# A minibinder for a HicB family antitoxin

The target is a type II toxin-antitoxin system HicB family antitoxin from unclassified Planctomycetaceae, and the binder is an 86-residue minibinder.

Target sequence: MTNLSAKNGSEEFKPLPQAAAESPVFSLNVHVCRTGEGVEAQAANLPGFSCCAADERTALQKLLAAVKNHVAGCLARGEVIEWIDPPKEPEDGMQHRVIPFHL

Starting binder sequence: SEEEELFERYYSAATDYFYYLNEEKDEEEIALARKRFVAALKLLVPYYKRVVELIEKSPNKEKYKYNKYMLKEAIEHFEKEIKELQ

Computed backbone of the complex, before any changes:
Amino acid sequence: MTNLSAKNGSEEFKPLPQAAAESPVFSLNVHVCRTGEGVEAQAANLPGFSCCAADERTALQKLLAAVKNHVAGCLARGEVIEWIDPPKEPEDGMQHRVIPFHL
Amino acid sequence: SEEEELFERYYSAATDYFYYLNEEKDEEEIALARKRFVAALKLLVPYYKRVVELIEKSPNKEKYKYNKYMLKEAIEHFEKEIKELQ
Repeated sequence: MTNLSAKNGSEEFKPLPQAAAESPVFSLNVHVCRTGEGVEAQAANLPGFSCCAADERTALQKLLAAVKNHVAGCLARGEVIEWIDPPKEPEDGMQHRVIPFHL
Repeated sequence: SEEEELFERYYSAATDYFYYLNEEKDEEEIALARKRFVAALKLLVPYYKRVVELIEKSPNKEKYKYNKYMLKEAIEHFEKEIKELQ
């Protein structure tokens, strides 16, 4: 009798592309502004994340790295991620970016 | 992966466009960067829509309702940008 497993039964359950779960997709809202020494980037939909760098690309990279580490840690520990909804409004002089990321 | 390539394409095109705008580059250079940014958005948006659709069809959709909301807000933002920039 073939036993091994018809279909391997995984019940045909297809995980949602929890891309969301295995590699979840998120969207970071960021406010950027020029400073005397470069660019400051602040997360607008997640509290407590900001950085400065000589240019916008670098500032965004640093901010994303920090946010990804935090989000991944929260998921690993089963903790709630404190997304701000709606995102903070940009102050005068700030520009708004929407940056996708996945873990 | 396709996903990683998609996000890198968007990131590169977006930061180039923002840089060219902020540095007041030549109008022709800005127009080229804008086209690349719009093209990257046109690839990203269908991916986001597919993810939303899969969440909506999932028996666990309530578990992922905030992810769905976040993606829907991003889609709306991106579609507005495409419409304004193309």

Every structure and every binding outcome described here is computed, and none of it has been measured in an experiment.

## Step 1: lysine in place of Leu71

The first substitution puts lysine in place of Leu71, in the binder's helix 3. The leucine rests against the target's Val25. Compare the lysine variant with the running best, which here is the starting design: which one binds the target more tightly?

Prediction: the running best does; the lysine variant is expected to bind less well, so the starting design stays the reference. Lys71 makes only slight contact with the target's Val25. Elsewhere, the binder's Tyr11 and Tyr48 each give up a contact, with the target's Arg57 and Pro100 respectively, although Tyr11 picks up Ile99. A likely reason is that a charged side chain is a poor partner for a nonpolar valine.

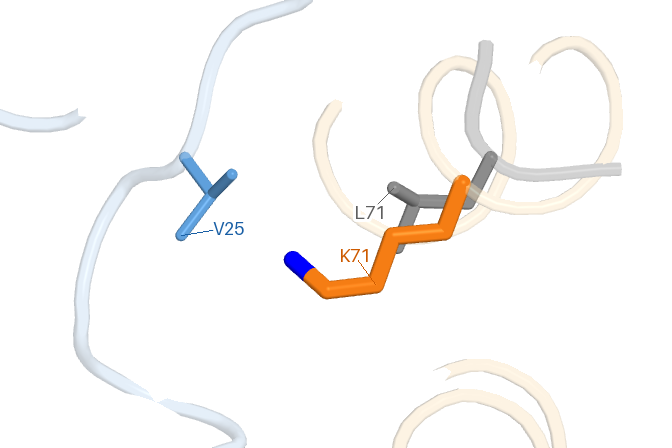
Close-up of lysine in place of Leu71, with the old side chain in gray, the new one in orange and the target's Val25 in blue. In every panel, a dashed line is a polar contact in that particular model; the text counts only contacts that most of the models share.

## Step 2: glutamate in place of Ser12 and glutamine in place of Phe18

Two substitutions in helix 1 arrive together: glutamate in place of Ser12, and glutamine in place of Phe18. Ser12 has only a marginal contact with the target's Arg57, while Phe18 lies against the target's Glu56 and Arg97. Is binding lost with this pair?

Prediction: yes, binding declines, and the starting design remains the running best. Glu12 touches Arg57 as lightly as the serine did. Gln18 keeps Arg97 but no longer reaches Glu56. The smaller contact at position 18 may contribute, since glutamine has no aromatic ring to lay against its neighbors, but the pair was modelled together and the blame can't be divided.

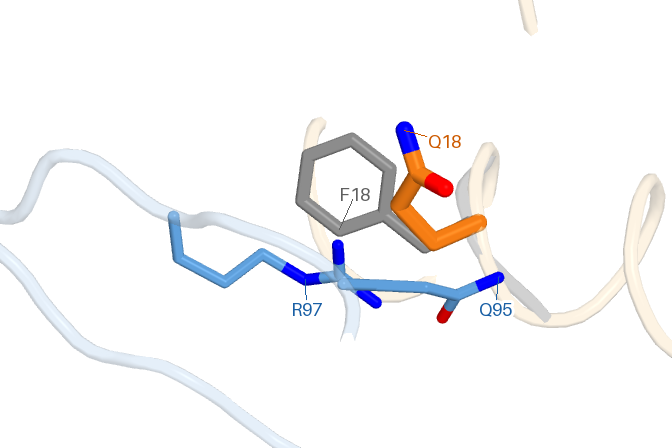
Close-up of glutamine in place of Phe18, with the old binder laid onto the new pose and the target's Gln95 and Arg97 drawn.

## Step 3: isoleucine in place of Phe18

Position 18 comes up again, this time alone: isoleucine in place of Phe18, the helix 1 residue that lies against the target's Glu56 and Arg97. Suppose you are deciding whether to order this variant. Does it bind the target better or worse than the running best?

Prediction: worse, and by a wide margin, so the reference doesn't change. The model can't place the variant on the target reliably, which leaves no new contacts to read. Isoleucine is nonpolar like phenylalanine but smaller and without a ring, so the likely inference is that this spot needs an aromatic side chain, not just a greasy one.

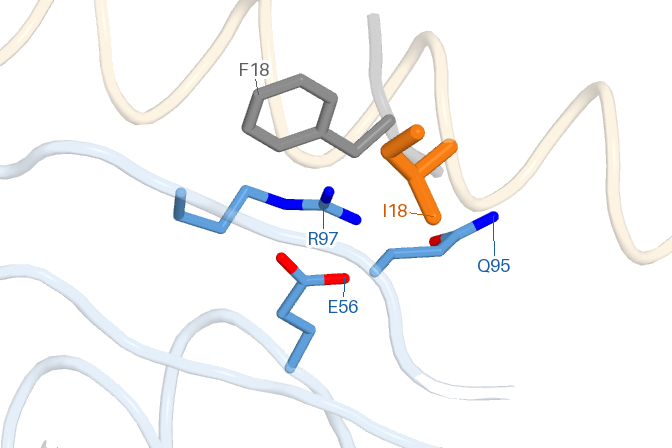
Close-up of isoleucine in place of Phe18, with the target's Glu56, Gln95 and Arg97 drawn.

## Step 4: lysine in place of Tyr10 and tyrosine in place of Phe18

Both substitutions are in helix 1: lysine in place of Tyr10, and tyrosine in place of Phe18. Tyr10 hydrogen-bonds to the backbone of the target's Val98 and rests against Pro100; Phe18 touches the target's Glu56 and Arg97. If you plan to introduce this pair, what happens to binding?

Prediction: binding stays about where it was, and the starting design is kept. Lys10 still hydrogen-bonds to the backbone of Val98 but loses Pro100. Tyr18 stays against Arg97 without Glu56, and the binder's Tyr11 gains the target's Ile99. The retained hydrogen bond and the retained ring at position 18 may explain the flat result, though opposite effects of the two changes could also be canceling out.

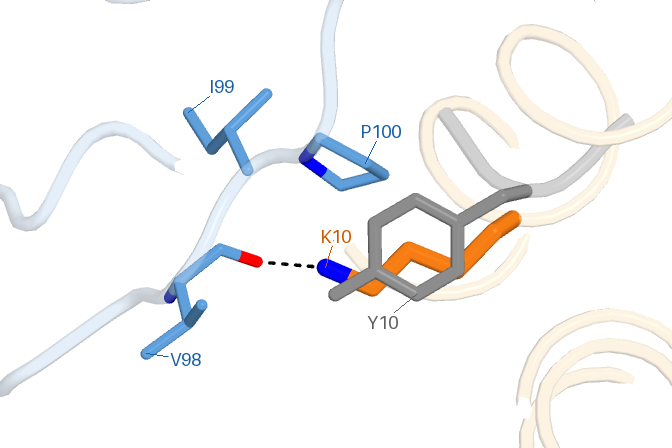
Close-up of lysine in place of Tyr10, with the target's Val98, Ile99 and Pro100 drawn.

## Step 5: lysine in place of Thr15 and arginine in place of Tyr48

Here lysine goes in place of Thr15 in helix 1, and arginine in place of Tyr48 in helix 2. Thr15 hydrogen-bonds to the target's Arg57 and lies against it. Tyr48 sits against the target's Val25 and Pro100. With a budget only for variants that improve binding, does this pair qualify?

Prediction: it doesn't; binding falls steeply, and the running best is unchanged. The model finds no dependable placement for the variant. Both new side chains are positively charged: one would face the positive Arg57, the other a nonpolar patch. Either mismatch could plausibly be responsible, and nothing here separates them.

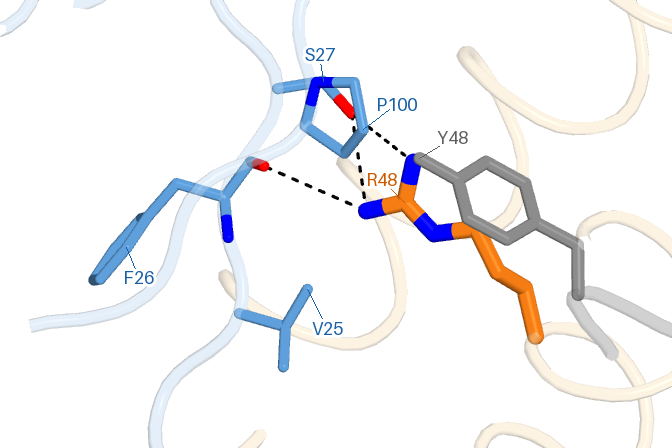
Close-up of arginine in place of Tyr48, with the target's Val25, Phe26, Ser27 and Pro100 drawn.

## Step 6: leucine in place of His77

His77, in helix 3, rests against the target's Val98. The substitution is leucine in place of His77. Compare the leucine variant with the running best: which binds the target more tightly?

Prediction: neither; the two look equivalent, and the starting design is retained. Leu77 makes only faint contact with the target's His96 and Val98, and the binder's Tyr48 loses its hold on Val25. The contacts thin out without a predicted penalty, which suggests that the histidine's contribution is modest.

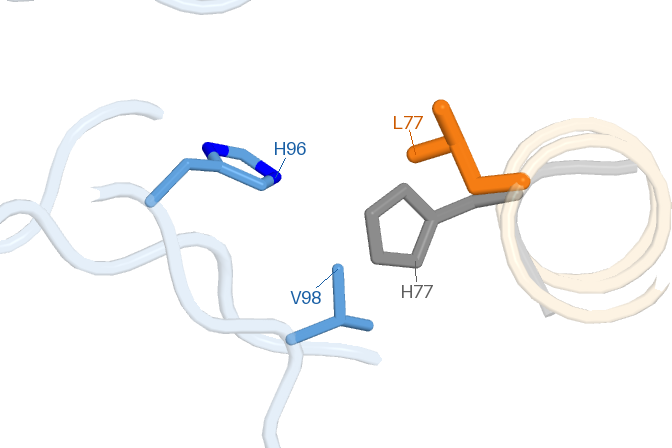
Close-up of leucine in place of His77, with the target's His96 and Val98 drawn.

## Step 7: tryptophan in place of Leu44

Leu44, in helix 2, sits against the target's Pro100. The substitution is tryptophan in place of Leu44, a much larger side chain that is also largely nonpolar. Is binding lost with it?

Prediction: yes, binding declines, and the running best carries on as before. Trp44 still lies against Pro100, so the listed contacts don't explain the drop. The bulk of tryptophan may be hard to accommodate here, but that is only a guess from its size.

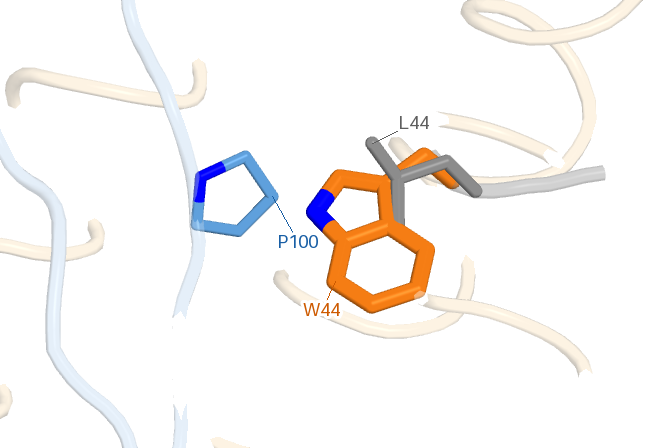
Close-up of tryptophan in place of Leu44, with the target's Pro100 drawn.

## Step 8: lysine in place of Glu23

Glu23, near the end of helix 1, forms a salt bridge with the target's Arg34. The substitution is lysine in place of Glu23. If you were deciding whether to order this variant, would you expect it to bind better or worse than the running best?

Prediction: worse; binding drops, and the starting design holds its place. Lys23 now sits near Arg34, positive beside positive. The binder's Phe78 gains the target's Pro100, but evidently not enough to compensate. The likely cause is the exchange of an attraction between opposite charges for a repulsion between like ones.

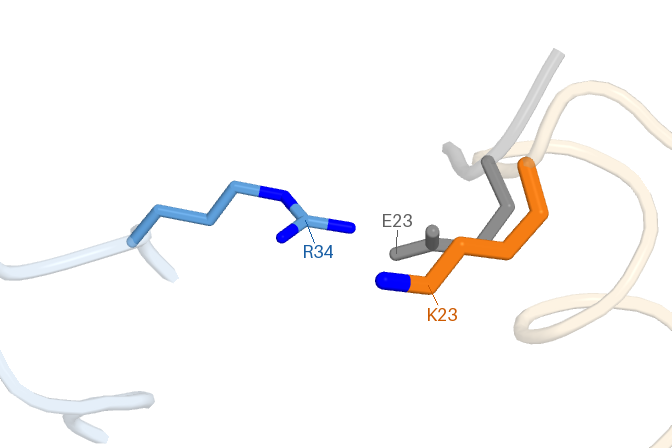
Close-up of lysine in place of Glu23, with the target's Arg34 drawn.

## Step 9: isoleucine in place of Tyr47

Tyr47, in helix 2, rests against the target's Val25. The substitution is isoleucine in place of Tyr47. If you plan to introduce it, what happens to binding?

Prediction: binding decreases sharply, and the variant is set aside. Ile47 keeps no lasting contact with the target. The binder's Asn22 gains a hydrogen bond to the target's Glu56, while Tyr11 loses its contact with Arg57. Isoleucine is smaller than tyrosine and has no ring, so it probably can't cover the same surface.

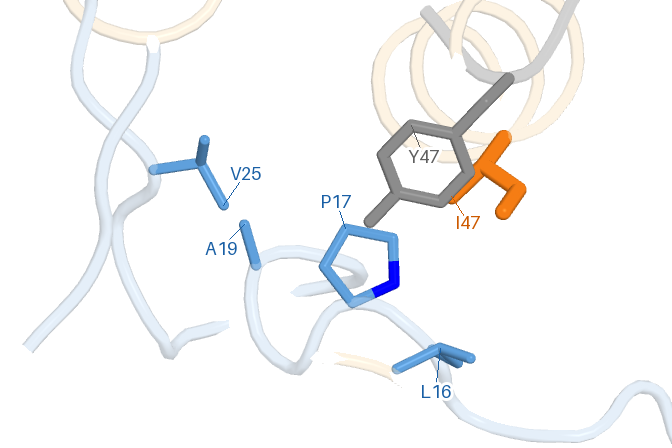
Close-up of isoleucine in place of Tyr47, with the target's Leu16, Pro17, Ala19 and Val25 drawn.

## Step 10: tyrosine in place of Phe18 and leucine in place of Arg50

Tyrosine again goes in place of Phe18, which touches the target's Glu56 and Arg97, now together with leucine in place of Arg50. Arg50 is in helix 2 and has no lasting contact with the target. If only improvements are worth paying for, does this pair qualify?

Prediction: it qualifies; binding goes up, and this variant becomes the running best, carrying Tyr18 and Leu50 forward. Tyr18 lies against Arg97 only, and Leu50 is as detached from the target as the arginine was. The binder's Phe78 gains Pro100, while Phe7 loses Phe101 and His102. These contacts don't account for the gain, and the two substitutions can't be credited separately.

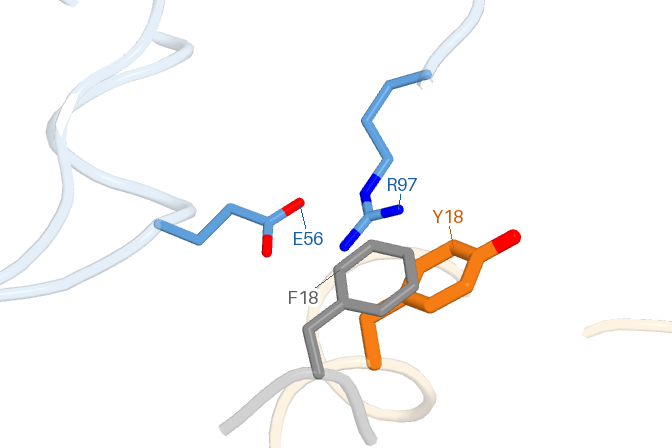
Close-up of tyrosine in place of Phe18, with the target's Glu56 and Arg97 drawn.

## Step 11: arginine in place of Glu23 and tryptophan in place of Tyr69

In the new running best, Glu23 has only a light contact with the target's Arg34, and Tyr69, in helix 3, lies against the target's Asp85. The substitutions are arginine in place of Glu23 and tryptophan in place of Tyr69. Compare this double variant with the running best: which binds more tightly?

Prediction: the running best does, and it keeps its position. Arg23 ends up close to Arg34 with the same charge, while Trp69 still lies against Asp85. Phe7 gains the target's Val25, Phe101 and His102, but Phe78 loses Pro100. The like charges at position 23 are a probable contributor, in line with the lysine result there; the share due to Trp69 is unknown.

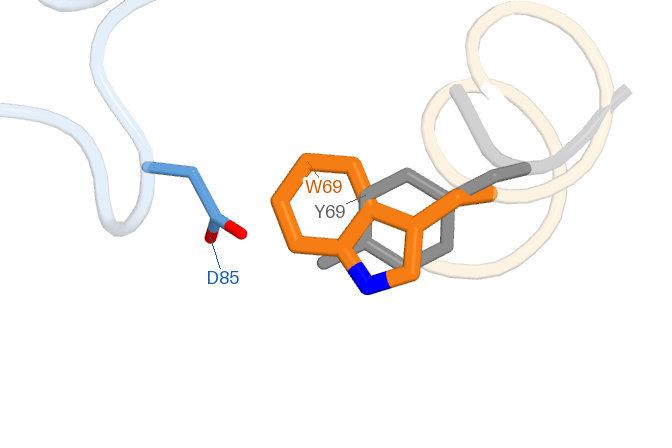
Close-up of tryptophan in place of Tyr69, with the target's Asp85 drawn.

## Step 12: tryptophan in place of Tyr11

Tyr11, in helix 1, hydrogen-bonds to the backbone of the target's Arg57 and Gln61 and lies against Arg57, Leu60 and Gln61. The substitution is tryptophan in place of Tyr11. Is binding lost with it?

Prediction: yes, binding declines, and the variant isn't carried forward. Trp11 covers the same three residues and adds the target's Ile99, but both hydrogen bonds are gone. Phe7 also gains Val25, Phe101 and His102. With so much contact retained or added, the drop may reflect the size of tryptophan, the missing hydrogen bonds or both.

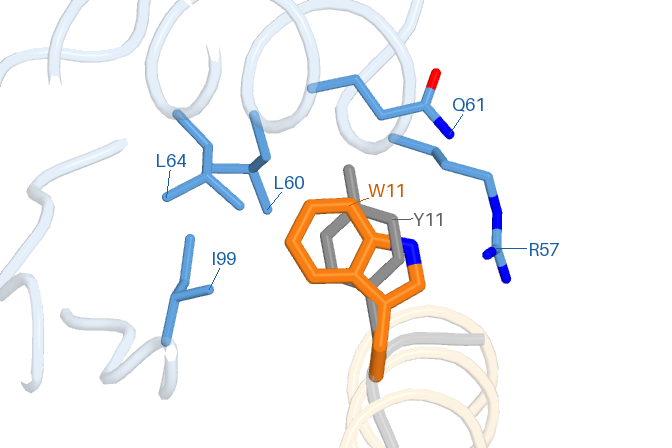
Close-up of tryptophan in place of Tyr11, with the target's Arg57, Leu60, Gln61, Leu64 and Ile99 drawn.

## Step 13: lysine in place of Tyr47 and glutamate in place of Asn67

Tyr47 now has slight contact with the target's Pro17 and Ala20. Asn67, in helix 3, hydrogen-bonds to the backbone of the target's Val25. The substitutions are lysine in place of Tyr47 and glutamate in place of Asn67. Should you order this variant: is it better or worse than the running best?

Prediction: much worse, so the running best stands. Lys47 has no lasting contact, Glu67 only grazes the target's Pro24, Val25 and Phe26 without the hydrogen bond, and the whole binder shifts in the model. Loss of the tyrosine ring is a plausible factor, since isoleucine at position 47 also fared very badly, but the part played by Glu67 can't be isolated.

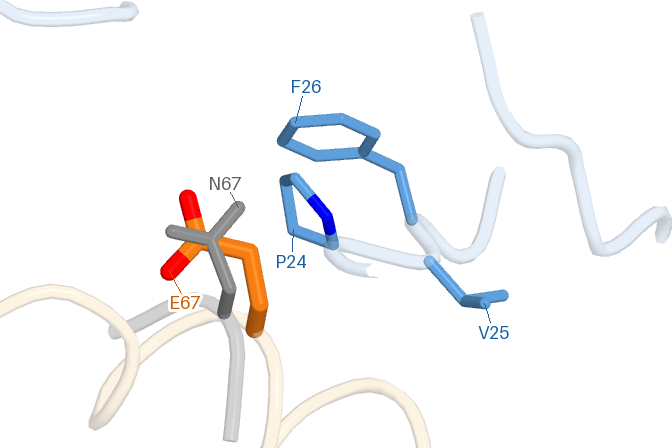
Close-up of glutamate in place of Asn67, with the target's Pro24, Val25 and Phe26 drawn.

## Step 14: phenylalanine in place of Tyr11

Position 11 returns with a smaller change: phenylalanine in place of Tyr11, which removes only the hydroxyl group. The tyrosine's hydrogen bonds to the backbone of the target's Arg57 and Gln61 are at stake, along with its contacts to Arg57, Leu60 and Gln61. What happens to binding if you introduce it?

Prediction: binding increases, and Phe11 joins the running best. Phe11 gives up the hydrogen bonds, keeps all three neighbors and adds the target's Ile99. Phe7 gains Val25, Phe101 and His102, while Phe78 loses Pro100. Tryptophan produced similar gains and yet fared worse, so the likely distinction is size: phenylalanine is nonpolar without the extra bulk.

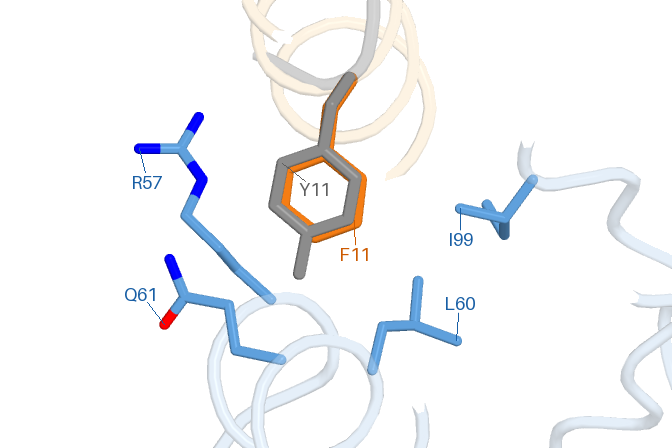
Close-up of phenylalanine in place of Tyr11, with the target's Arg57, Leu60, Gln61 and Ile99 drawn.

## Step 15: isoleucine in place of Tyr18 and valine in place of Leu50

Tyr18 now lies against both Glu56 and Arg97 of the target, and Leu50 has a faint contact with the target's Leu4. The substitutions are isoleucine in place of Tyr18 and valine in place of Leu50. With money only for improvements, does this pair make the list?

Prediction: it doesn't; binding goes down, and the running best is kept. Ile18 still touches Glu56 and Arg97, while Val50 has no lasting contact. Since the contacts at position 18 survive, the loss of the aromatic ring is the likelier problem there, as with the earlier isoleucine. Val50 may also play a part.

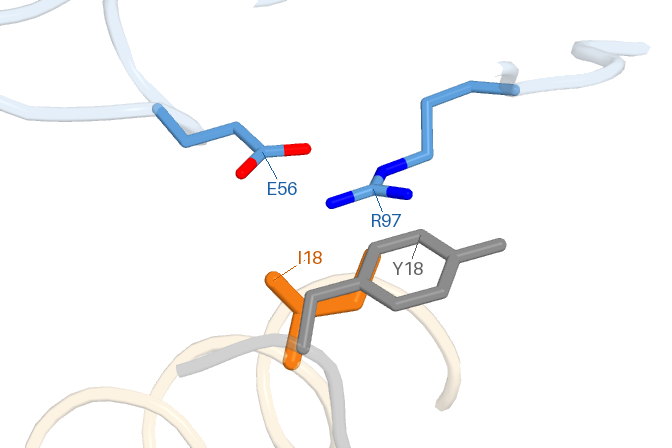
Close-up of isoleucine in place of Tyr18, with the target's Glu56 and Arg97 drawn.

## Step 16: phenylalanine in place of Asp16 and leucine in place of Asn22

Both residues are in helix 1. Asp16 forms a salt bridge with the target's Arg57, and Asn22 lightly touches the target's Arg34, Glu56, Gln95 and Arg97. The substitutions are phenylalanine in place of Asp16 and leucine in place of Asn22. Compare this variant with the running best: which binds more tightly?

Prediction: the running best, by a large margin, and it remains the reference. The variant has no trustworthy placement on the target. Replacing a charged and a polar side chain with nonpolar ones, among charged and polar target residues, is a likely reason. How much each substitution costs is not resolved.

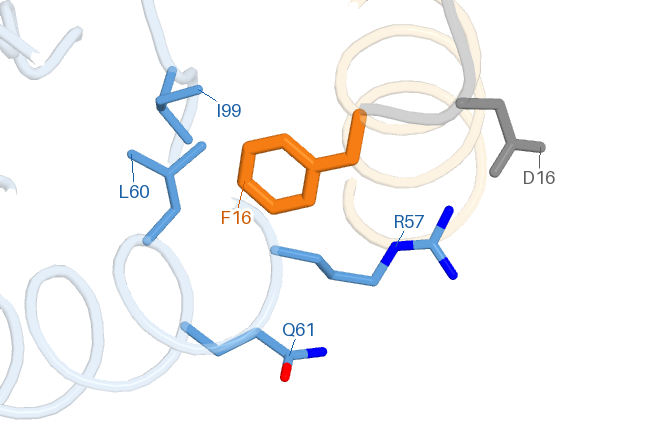
Close-up of phenylalanine in place of Asp16, with the variant laid onto the earlier design's pose and the target's Arg57, Leu60, Gln61 and Ile99 drawn.

## Step 17: methionine in place of Ala14

Ala14, in helix 1, has no lasting contact with the target. The substitution is methionine in place of Ala14, a longer nonpolar side chain. Is binding lost with it?

Prediction: no, it's gained, and Met14 is carried forward in a new running best. Met14 lies against the target's Arg97. The binder's His77 gains His96, while Tyr18 lets go of Glu56. The likely reason is reach: methionine is long enough to make a contact that alanine can't.

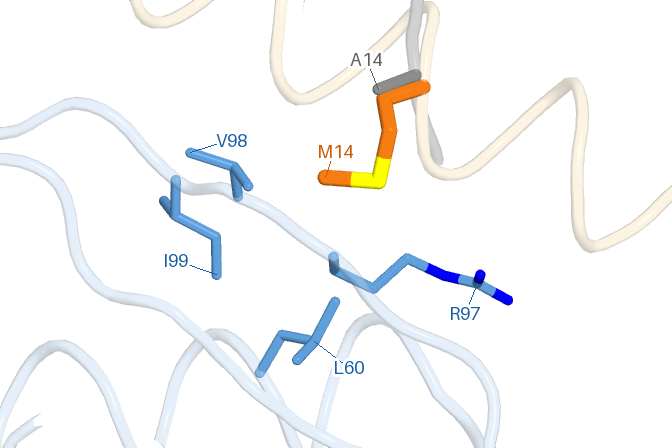
Close-up of methionine in place of Ala14, with the target's Leu60, Arg97, Val98 and Ile99 drawn.

## Step 18: tryptophan in place of Asn67 and arginine in place of His77

Asn67 hydrogen-bonds to the backbone of the target's Val25, and His77 now rests against the target's His96 and Val98. Both are in helix 3. The substitutions are tryptophan in place of Asn67 and arginine in place of His77. Would you order this variant as better or worse than the running best?

Prediction: worse; binding drops, and the running best is unchanged. Trp67 lies against the target's Pro24 and Phe26 but loses the hydrogen bond to Val25. Arg77 hydrogen-bonds to the target's Asn29 and His96 but leaves Val98, and the binder's Tyr64 loses Pro24. The missing hydrogen bond at position 67 may matter, though the two changes can't be told apart.

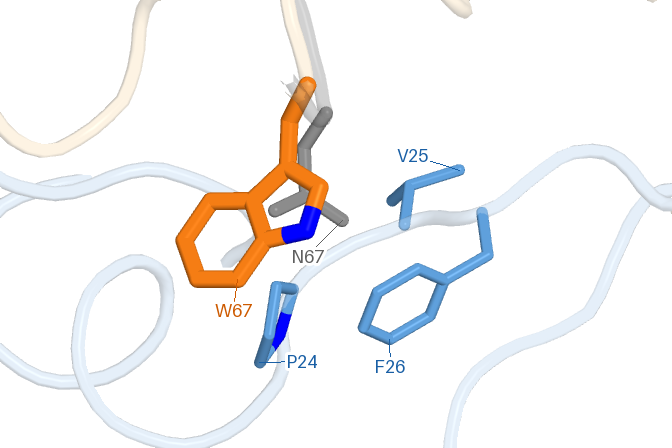
Close-up of tryptophan in place of Asn67, with the target's Pro24, Val25 and Phe26 drawn.

## Step 19: glutamine in place of Met70

Met70, in helix 3, lies against the target's Phe26, Ser27 and Trp83. The substitution is glutamine in place of Met70, similar in length but polar. What happens to binding if you introduce it?

Prediction: binding stays put, and the running best keeps its methionine. Gln70 loses Phe26, holds on to Ser27 and Trp83, and gains a hydrogen bond to the backbone of Ser27. The new polar contact probably offsets the lost nonpolar one.

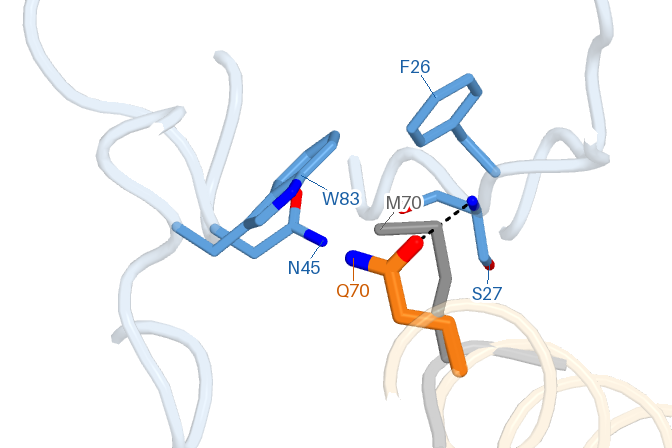
Close-up of glutamine in place of Met70, with the target's Phe26, Ser27, Asn45 and Trp83 drawn.

## The best design

The overall best is the variant from step 17. It differs from the start by Phe11, Met14, Tyr18 and Leu50, and it is predicted to bind far better than the starting design.

Final binder sequence: SEEEELFERYFSAMTDYYYYLNEEKDEEEIALARKRFVAALKLLVPYYKLVVELIEKSPNKEKYKYNKYMLKEAIEHFEKEIKELQ

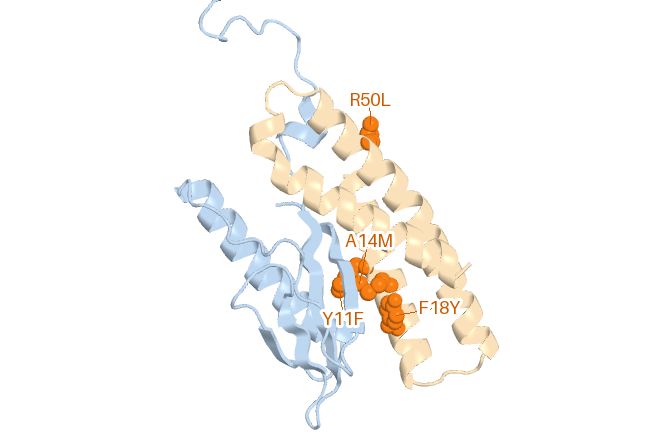
The whole final complex, with the target in pale blue, the binder in pale orange, and the side chains that differ from the start shown as orange spheres.

## What this target wants from a binder

The predictions favor a helix 1 that combines nonpolar, aromatic and acidic side chains. At position 11, a phenylalanine suits the target's Arg57, Leu60, Gln61 and Ile99, and tryptophan appears too large. At position 14, methionine gains a contact with Arg97. Position 18 favors an aromatic ring near Arg97: both isoleucine variants do worse, one of them in a pair. Whether tyrosine beats phenylalanine there is unsettled, because it was never modelled alone.

Charge matters as well. Glutamate at position 23 suits the target's Arg34, and positive side chains there are best avoided. Asp16 pairs with Arg57 and is worth keeping, as are Thr15 and Asn22, although the evidence for all three comes from double substitutions.

In helices 2 and 3, the predictions favor tyrosine at position 47 and leucine at positions 44 and 71, the last against Val25. Tyr48 and Asn67 also look worth keeping, with the same caution about paired changes. Positions 70 and 77 are more forgiving: glutamine and leucine, respectively, leave predicted binding about level.

The broad lesson is to match charge with opposite charge, keep charged groups off the nonpolar patch around Val25 and Pro100, and not assume that a bigger side chain or a longer list of contacts means better predicted binding.